# Side-chain replacements in a nanobody designed against an EthD domain protein

The target is an EthD domain-containing protein from Actinomycetota, and the sequence used may be one domain of it.

Target sequence: MPQARLSVFYPAGADETFDHDYYRDVHIPLCEKLWKPADVRVDRGASGPHVAAVHITFSSREALDTALASEATAQITGDVKNYTTIVPVLQISDVVV

Starting nanobody (VHH): QVQLVETGGGLVQPGGSLRLSCTASGFPFYLYYMHWVRQAPGKGLEWLSSIYIGRDTTSYADSVKGRFTISRDNAKNTLYLQMNSLQPDDTAVYFCARSFIPDPFTPHAYWGQGTQVTVSS

The predicted pose of the binder on its target:
């Protein structure tokens, strides 16, 4: 069964803000606690259109879909306003390697 | 508790107009793609339109382009569908849905219960 990944990208924008410390120290631990993914990799943008990104890997597509459909997701998405004004862009992928 | 409640359906004559509303609660409405999908009697689900803030924010199925307009009011947590030039084959149950991606048919999507639109003489 291939692993599945939720990738979340935060596009740079005029007058937009992103709190990298809160994201790393508060928001991501909340995602780990509530969604219980297999792996989480957080990026701070160096070059390109995004100031930050995260890649959250689940053991299967079913595990990813169950996590996103859970009541925990309301709490996780409700925390977004505490670290950014950016509306994120999401991608769901199957992991091939 | 997540809720999506569609209203504004009803009976309308061919050529008429209706505006559907979908009121959301229990989640941060502004962070989600919102969609309208319909199911005509004896038919499968047909995606009609989607909207998301801050990117090419609306898209439409060819069958409704130019006649239907999706919009949202994030202050009121409400999604709208303005439907003009209605014809009998627009008769269906109309659902609103939310998702994290531009696909309402993903397993993590949440759907309202729908509102009936009937276009008949």

The target site combines a helical stretch from Arg61 to Lys81, a loop from Thr84 to Pro88, and a strand carrying Val89, Leu90 and Ile92. Numbering is sequential along each chain and follows no antibody scheme. All structures and effects come from comparing computer predictions of the complex, and none is measured. Each candidate is compared with the reference, the best design up to that point.

## F100A

Phe100 in the binder's CDR3, which rests against target Leu68, Thr73, Thr77 and Leu90, becomes alanine. The calculation strongly disfavors this candidate and finds no reliable binding arrangement. A methyl group probably cannot fill the space between helix and strand that the ring occupies.

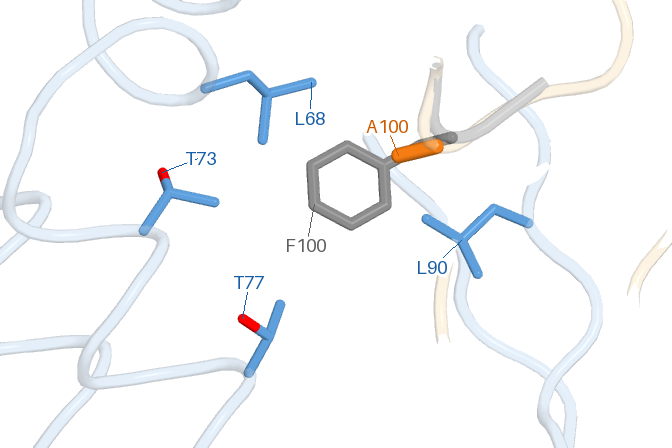
F100A overlaid on the reference pose, with the old side chain in gray, the new one in orange, and target Leu68, Thr73, Thr77 and Leu90 in blue. Throughout, dashed lines are the polar contacts of just the one model drawn; some don't hold up in repeat predictions, and the text doesn't count them.

## L31T

Threonine replaces CDR1 Leu31, which contacts target Thr77 and Val80. By the model, the candidate is far less likely to bind, and its placement is uncertain. The shorter, more polar threonine plausibly gives up hydrophobic contact with the helix.

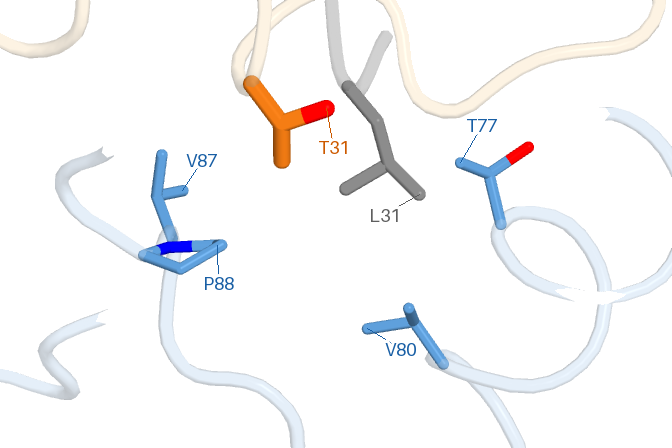
L31T beside target Thr77, Val80, Val87 and Pro88.

## Y30Q

CDR1 Tyr30, which only grazes target Lys81 and Val87, becomes glutamine. The replacement is predicted to be very harmful, leaving no well-defined complex. The ring may matter more than its light contacts suggest.

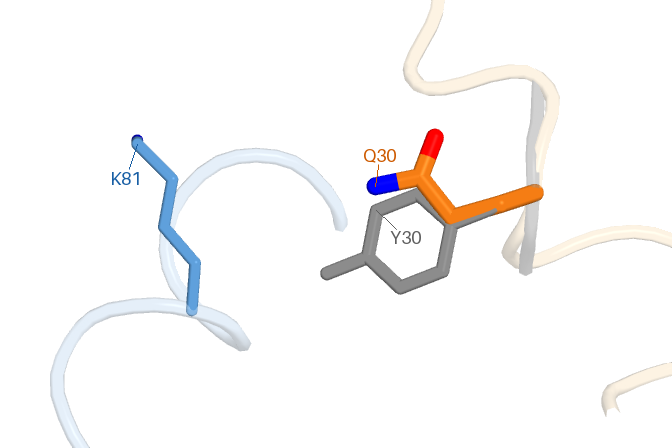
Y30Q overlaid on the reference pose, near target Lys81.

## Y30F

Phenylalanine takes the place of the same Tyr30, keeping a ring beside target Lys81 and Val87 but removing the hydroxyl. This candidate greatly underperforms in silico and cannot be placed reliably. An aromatic ring alone appears insufficient, although the contacts do not explain why the hydroxyl would matter.

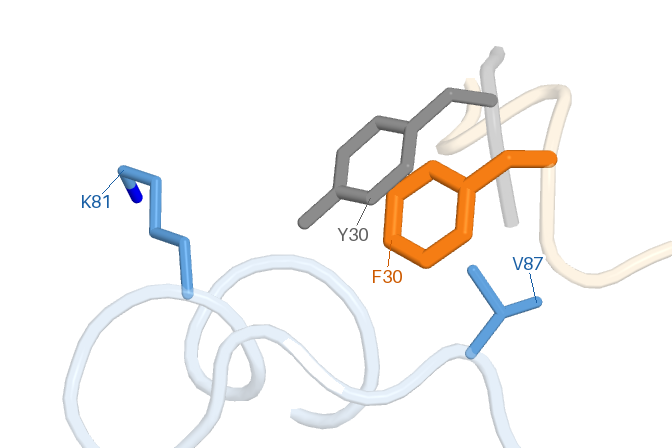
Y30F beside target Lys81 and Val87.

## P107Y

CDR3 Pro107, which lies against target Asp65, becomes tyrosine. The replacement is heavily disfavored by the calculation, and no dependable pose emerges. Proline restricts the backbone, so it may hold CDR3 in a shape that fits the helix.

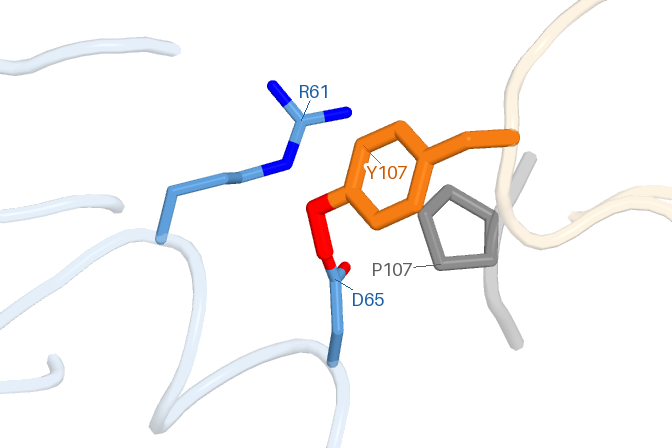
P107Y beside target Arg61 and Asp65.

## Y32A

Alanine replaces CDR1 Tyr32, which forms a hydrogen bond with target Thr77. The calculation favors the candidate, and it becomes the reference.

Ala32 makes no steady contact with the target. Elsewhere, binder Leu31 gains contact with target Pro88 and binder Arg55 forms a hydrogen bond to the backbone of target Val87, while binder Phe100 loses target Leu68. Removing the bulky ring may let the nanobody settle toward the target loop, a gain that seems to outweigh the lost bond.

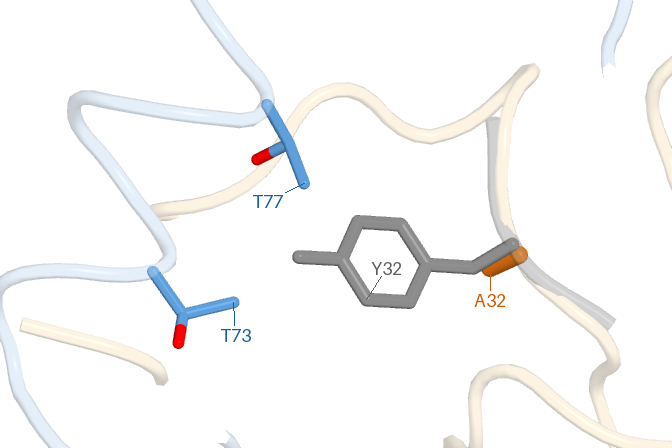
Y32A beside target Thr73 and Thr77.

## G54V

With Y32A in place, CDR2 Gly54, in slight contact with target Val87, becomes valine. The model rates the candidate much less likely to bind and gives it no clear position. A branched side chain may crowd the interface or strain a turn that needs glycine's flexibility.

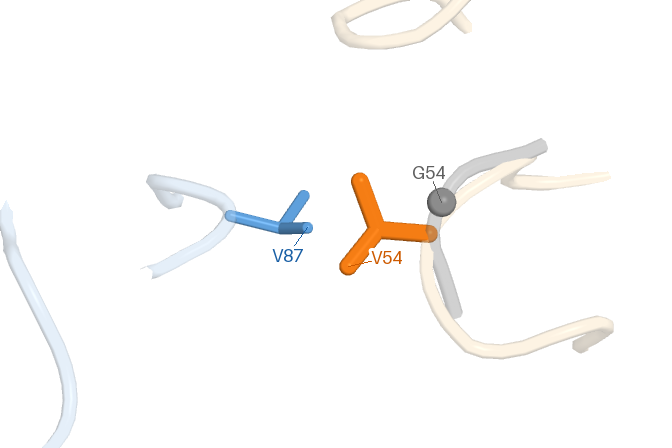
G54V overlaid on the reference pose, near target Val87.

## P28Y

Tyrosine replaces CDR1 Pro28, which sits against target Thr77. The replacement is predicted to be harmless but no real improvement, so the reference keeps proline.

Tyr28 contacts target Thr77 and Gly78. Binder Thr106 gains a hydrogen bond to target Arg61, and binder His108 both leans on and hydrogen-bonds to target Asp65. However, binder Leu31 and Phe100 lose target Thr77, and the gains and losses apparently cancel.

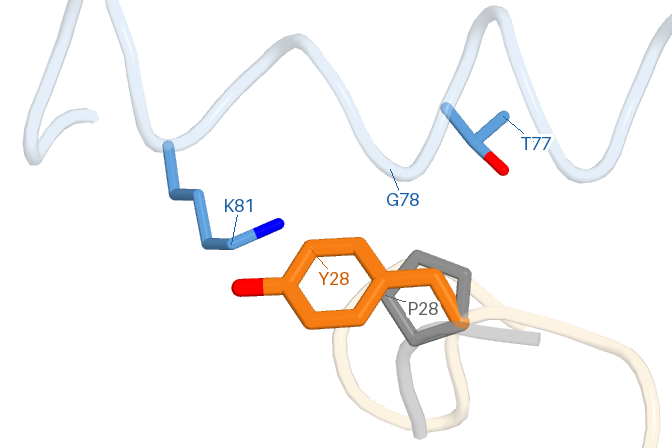
P28Y beside target Thr77, Gly78 and Lys81.

## R55V

CDR2 Arg55, which touches target Pro11 and Val87 and hydrogen-bonds to the Val87 backbone, becomes valine. In silico, the candidate underperforms by a wide margin, with no trustworthy pose. Valine lacks arginine's reach and side-chain hydrogen-bond donors, which probably costs the binder its hold on the loop.

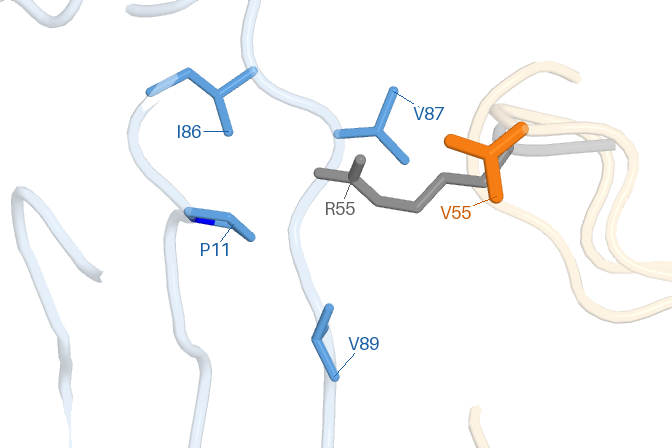
R55V overlaid on the reference pose, near target Pro11, Ile86, Val87 and Val89.

## Y52I

Isoleucine replaces CDR2 Tyr52, which lies against target Val87 and hydrogen-bonds to the backbone of target Pro88. The replacement is predicted to be helpful, making Y32A/Y52I the reference.

Ile52 has no persistent target contact, but binder Ile101 now reaches target Leu90. The smaller residue may allow CDR3 to fit more closely against the hydrophobic strand. As with Y32A, the benefit appears to be indirect.

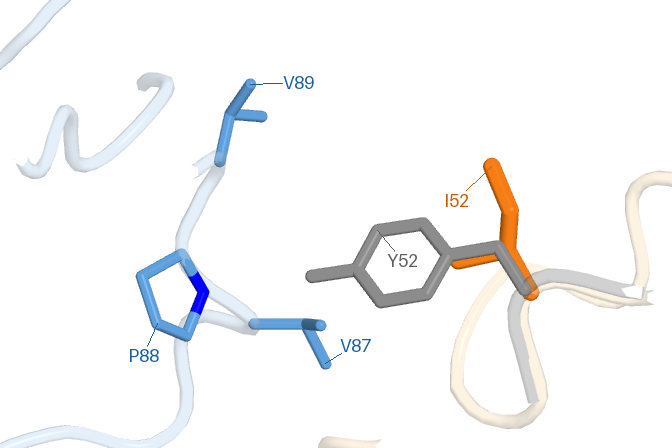
Y52I beside target Val87, Pro88 and Val89.

## P28H

Binder Pro28, still against target Thr77, becomes histidine. The calculation strongly disfavors the candidate. His28 makes no steady contact and the pose shifts, separating binder Ile101 from target Leu90 and binder His108 from target Ala69.

Proline and tyrosine both maintain contact with Thr77, which the more polar histidine may be less able to do. Tyrosine, however, is assessed on an earlier reference.

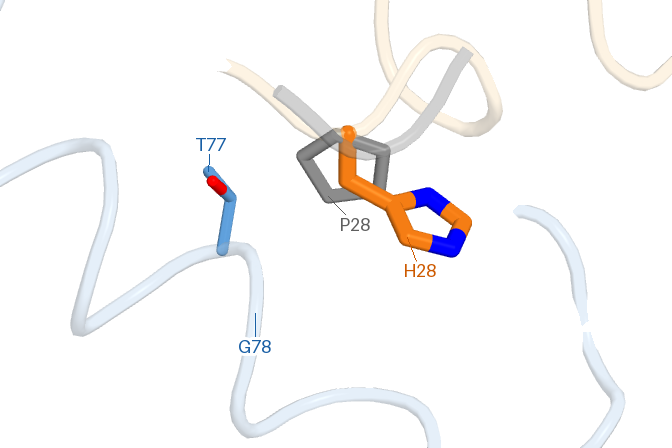
P28H beside target Thr77 and Gly78.

## H108M

Methionine replaces CDR3 His108, which contacts target Leu68 and Ala69. Binding becomes far less likely by the model, which settles on no reliable complex. A flexible chain may not reproduce the fit of the flat ring, even against nonpolar partners.

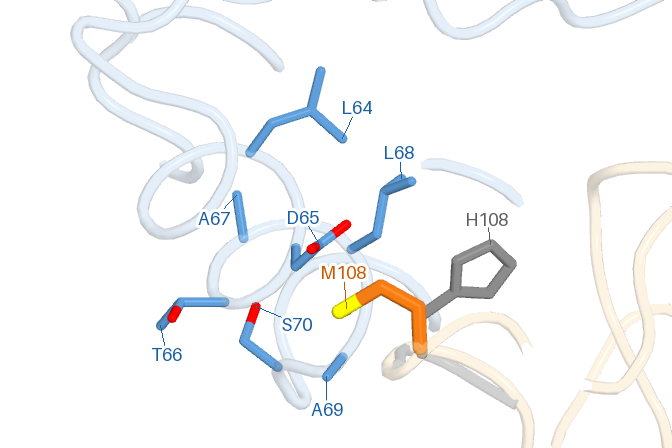
H108M overlaid on the reference pose, along target Leu64 to Ser70.

## G54N

Binder Gly54, at the edge of target Val87, becomes asparagine. The replacement is predicted to be very harmful, and the binding arrangement is unresolved. Since polar and nonpolar replacements fare alike, limited space or backbone geometry is a likelier cause than polarity.

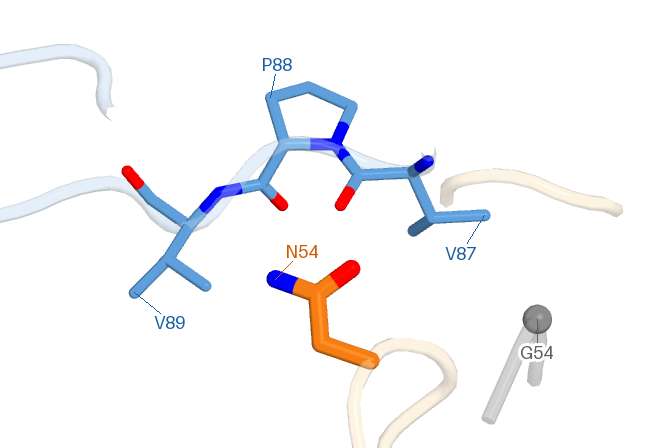
G54N overlaid on the reference pose, near target Val87, Pro88 and Val89.

## P107Q

Glutamine replaces binder Pro107, which contacts target Asp65. The candidate severely underperforms in silico and has no dependable placement. Glutamine, like tyrosine, could in principle donate a hydrogen bond to aspartate, so proline's compact, rigid shape seems to count for more here.

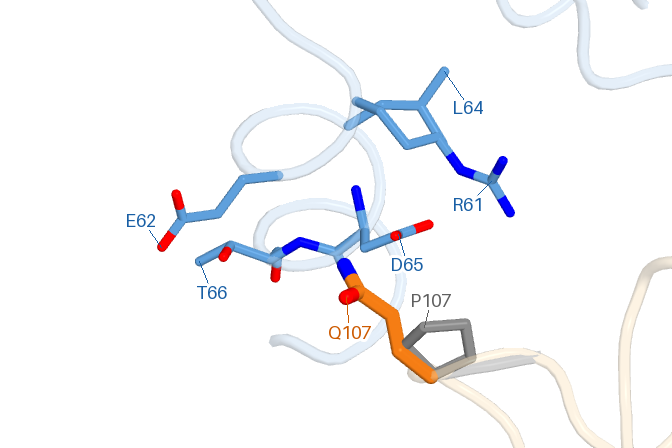
P107Q overlaid on the reference pose, near target Arg61, Glu62, Leu64, Asp65 and Thr66.

## R55S

Binder Arg55, hydrogen-bonded to the backbone of target Val87, becomes serine. This replacement is sharply disfavored by the calculation, leaving the pose uncertain. Serine can donate a hydrogen bond but, like valine, is probably too short to span the gap.

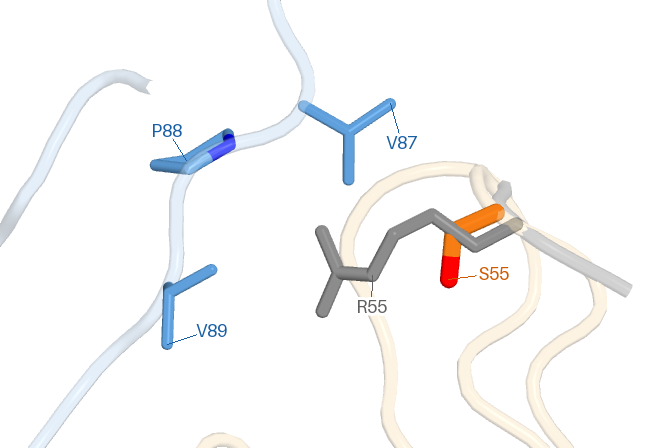
R55S beside target Val87, Pro88 and Val89.

## Y30W

Tryptophan replaces binder Tyr30, which in the current reference rests on target Val87. The candidate outperforms the reference in silico, and the replacement is kept.

Trp30 contacts target Val80, Lys81, Thr85 and Val87, and binder Arg55 adds close contact with Val87. The larger ring appears to bridge helix and loop. Tryptophan and tyrosine both pair an aromatic ring with a polar group, whereas phenylalanine and glutamine each offer only one of these. That pairing may matter, though no hydrogen bond is seen here and the earlier candidates lack Y32A/Y52I.

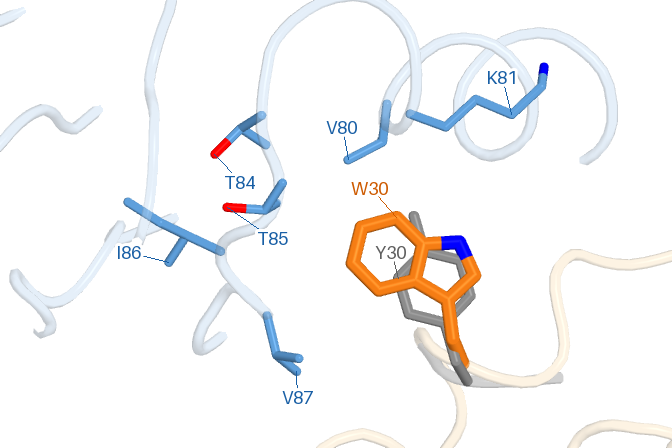
Y30W beside target Val80, Lys81 and Thr84 to Val87.

## Y30W/Y32A/Y52I

The best design overall carries Y30W/Y32A/Y52I. The calculation favors it over the starting nanobody by a large margin and predicts its interface with confidence.

Final sequence: QVQLVETGGGLVQPGGSLRLSCTASGFPFWLAYMHWVRQAPGKGLEWLSSIIIGRDTTSYADSVKGRFTISRDNAKNTLYLQMNSLQPDDTAVYFCARSFIPDPFTPHAYWGQGTQVTVSS

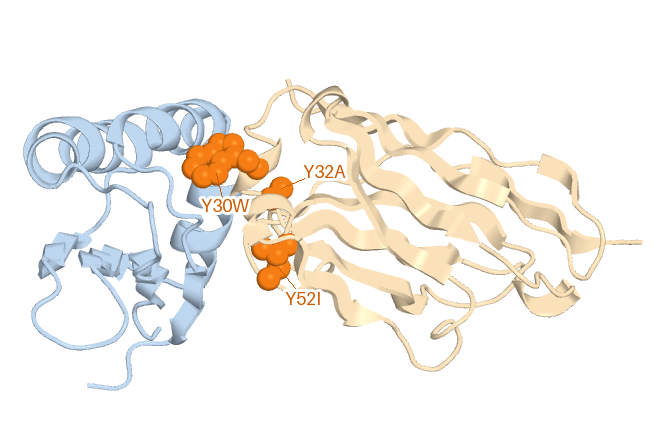
The whole final complex, with the target in pale blue, the binder in pale orange, and the Y30W/Y32A/Y52I side chains as orange spheres.

## What the predictions favor against this target

The predictions favor a mostly nonpolar interface spanning the target's helices, loop and strand. In CDR1, a large aromatic, Trp30, covers the patch between target Val80 and Val87, while hydrophobic Leu31 meets target Thr77, Val80 and Pro88. Binder position 28 appears to need a residue that stays against target Thr77, as proline and tyrosine do.

In CDR2, the model prefers glycine at 54 and the long hydrogen-bond donor Arg55, which reaches the target's Val87 backbone. In CDR3, aromatic Phe100 covers target Thr73 and Thr77, aliphatic Ile101 meets target Leu90 and Ile92, rigid Pro107 lies against target Asp65, and the His108 ring rests on target Leu68 and Ala69.

At binder positions 32 and 52, smaller nonpolar residues are favored over tyrosine despite the lost hydrogen bonds. The predictions argue against shortening Leu31, Arg55 or Phe100, adding a side chain at 54, or giving up Pro107. They also disfavor histidine at 28, glutamine or phenylalanine at 30, and methionine at 108.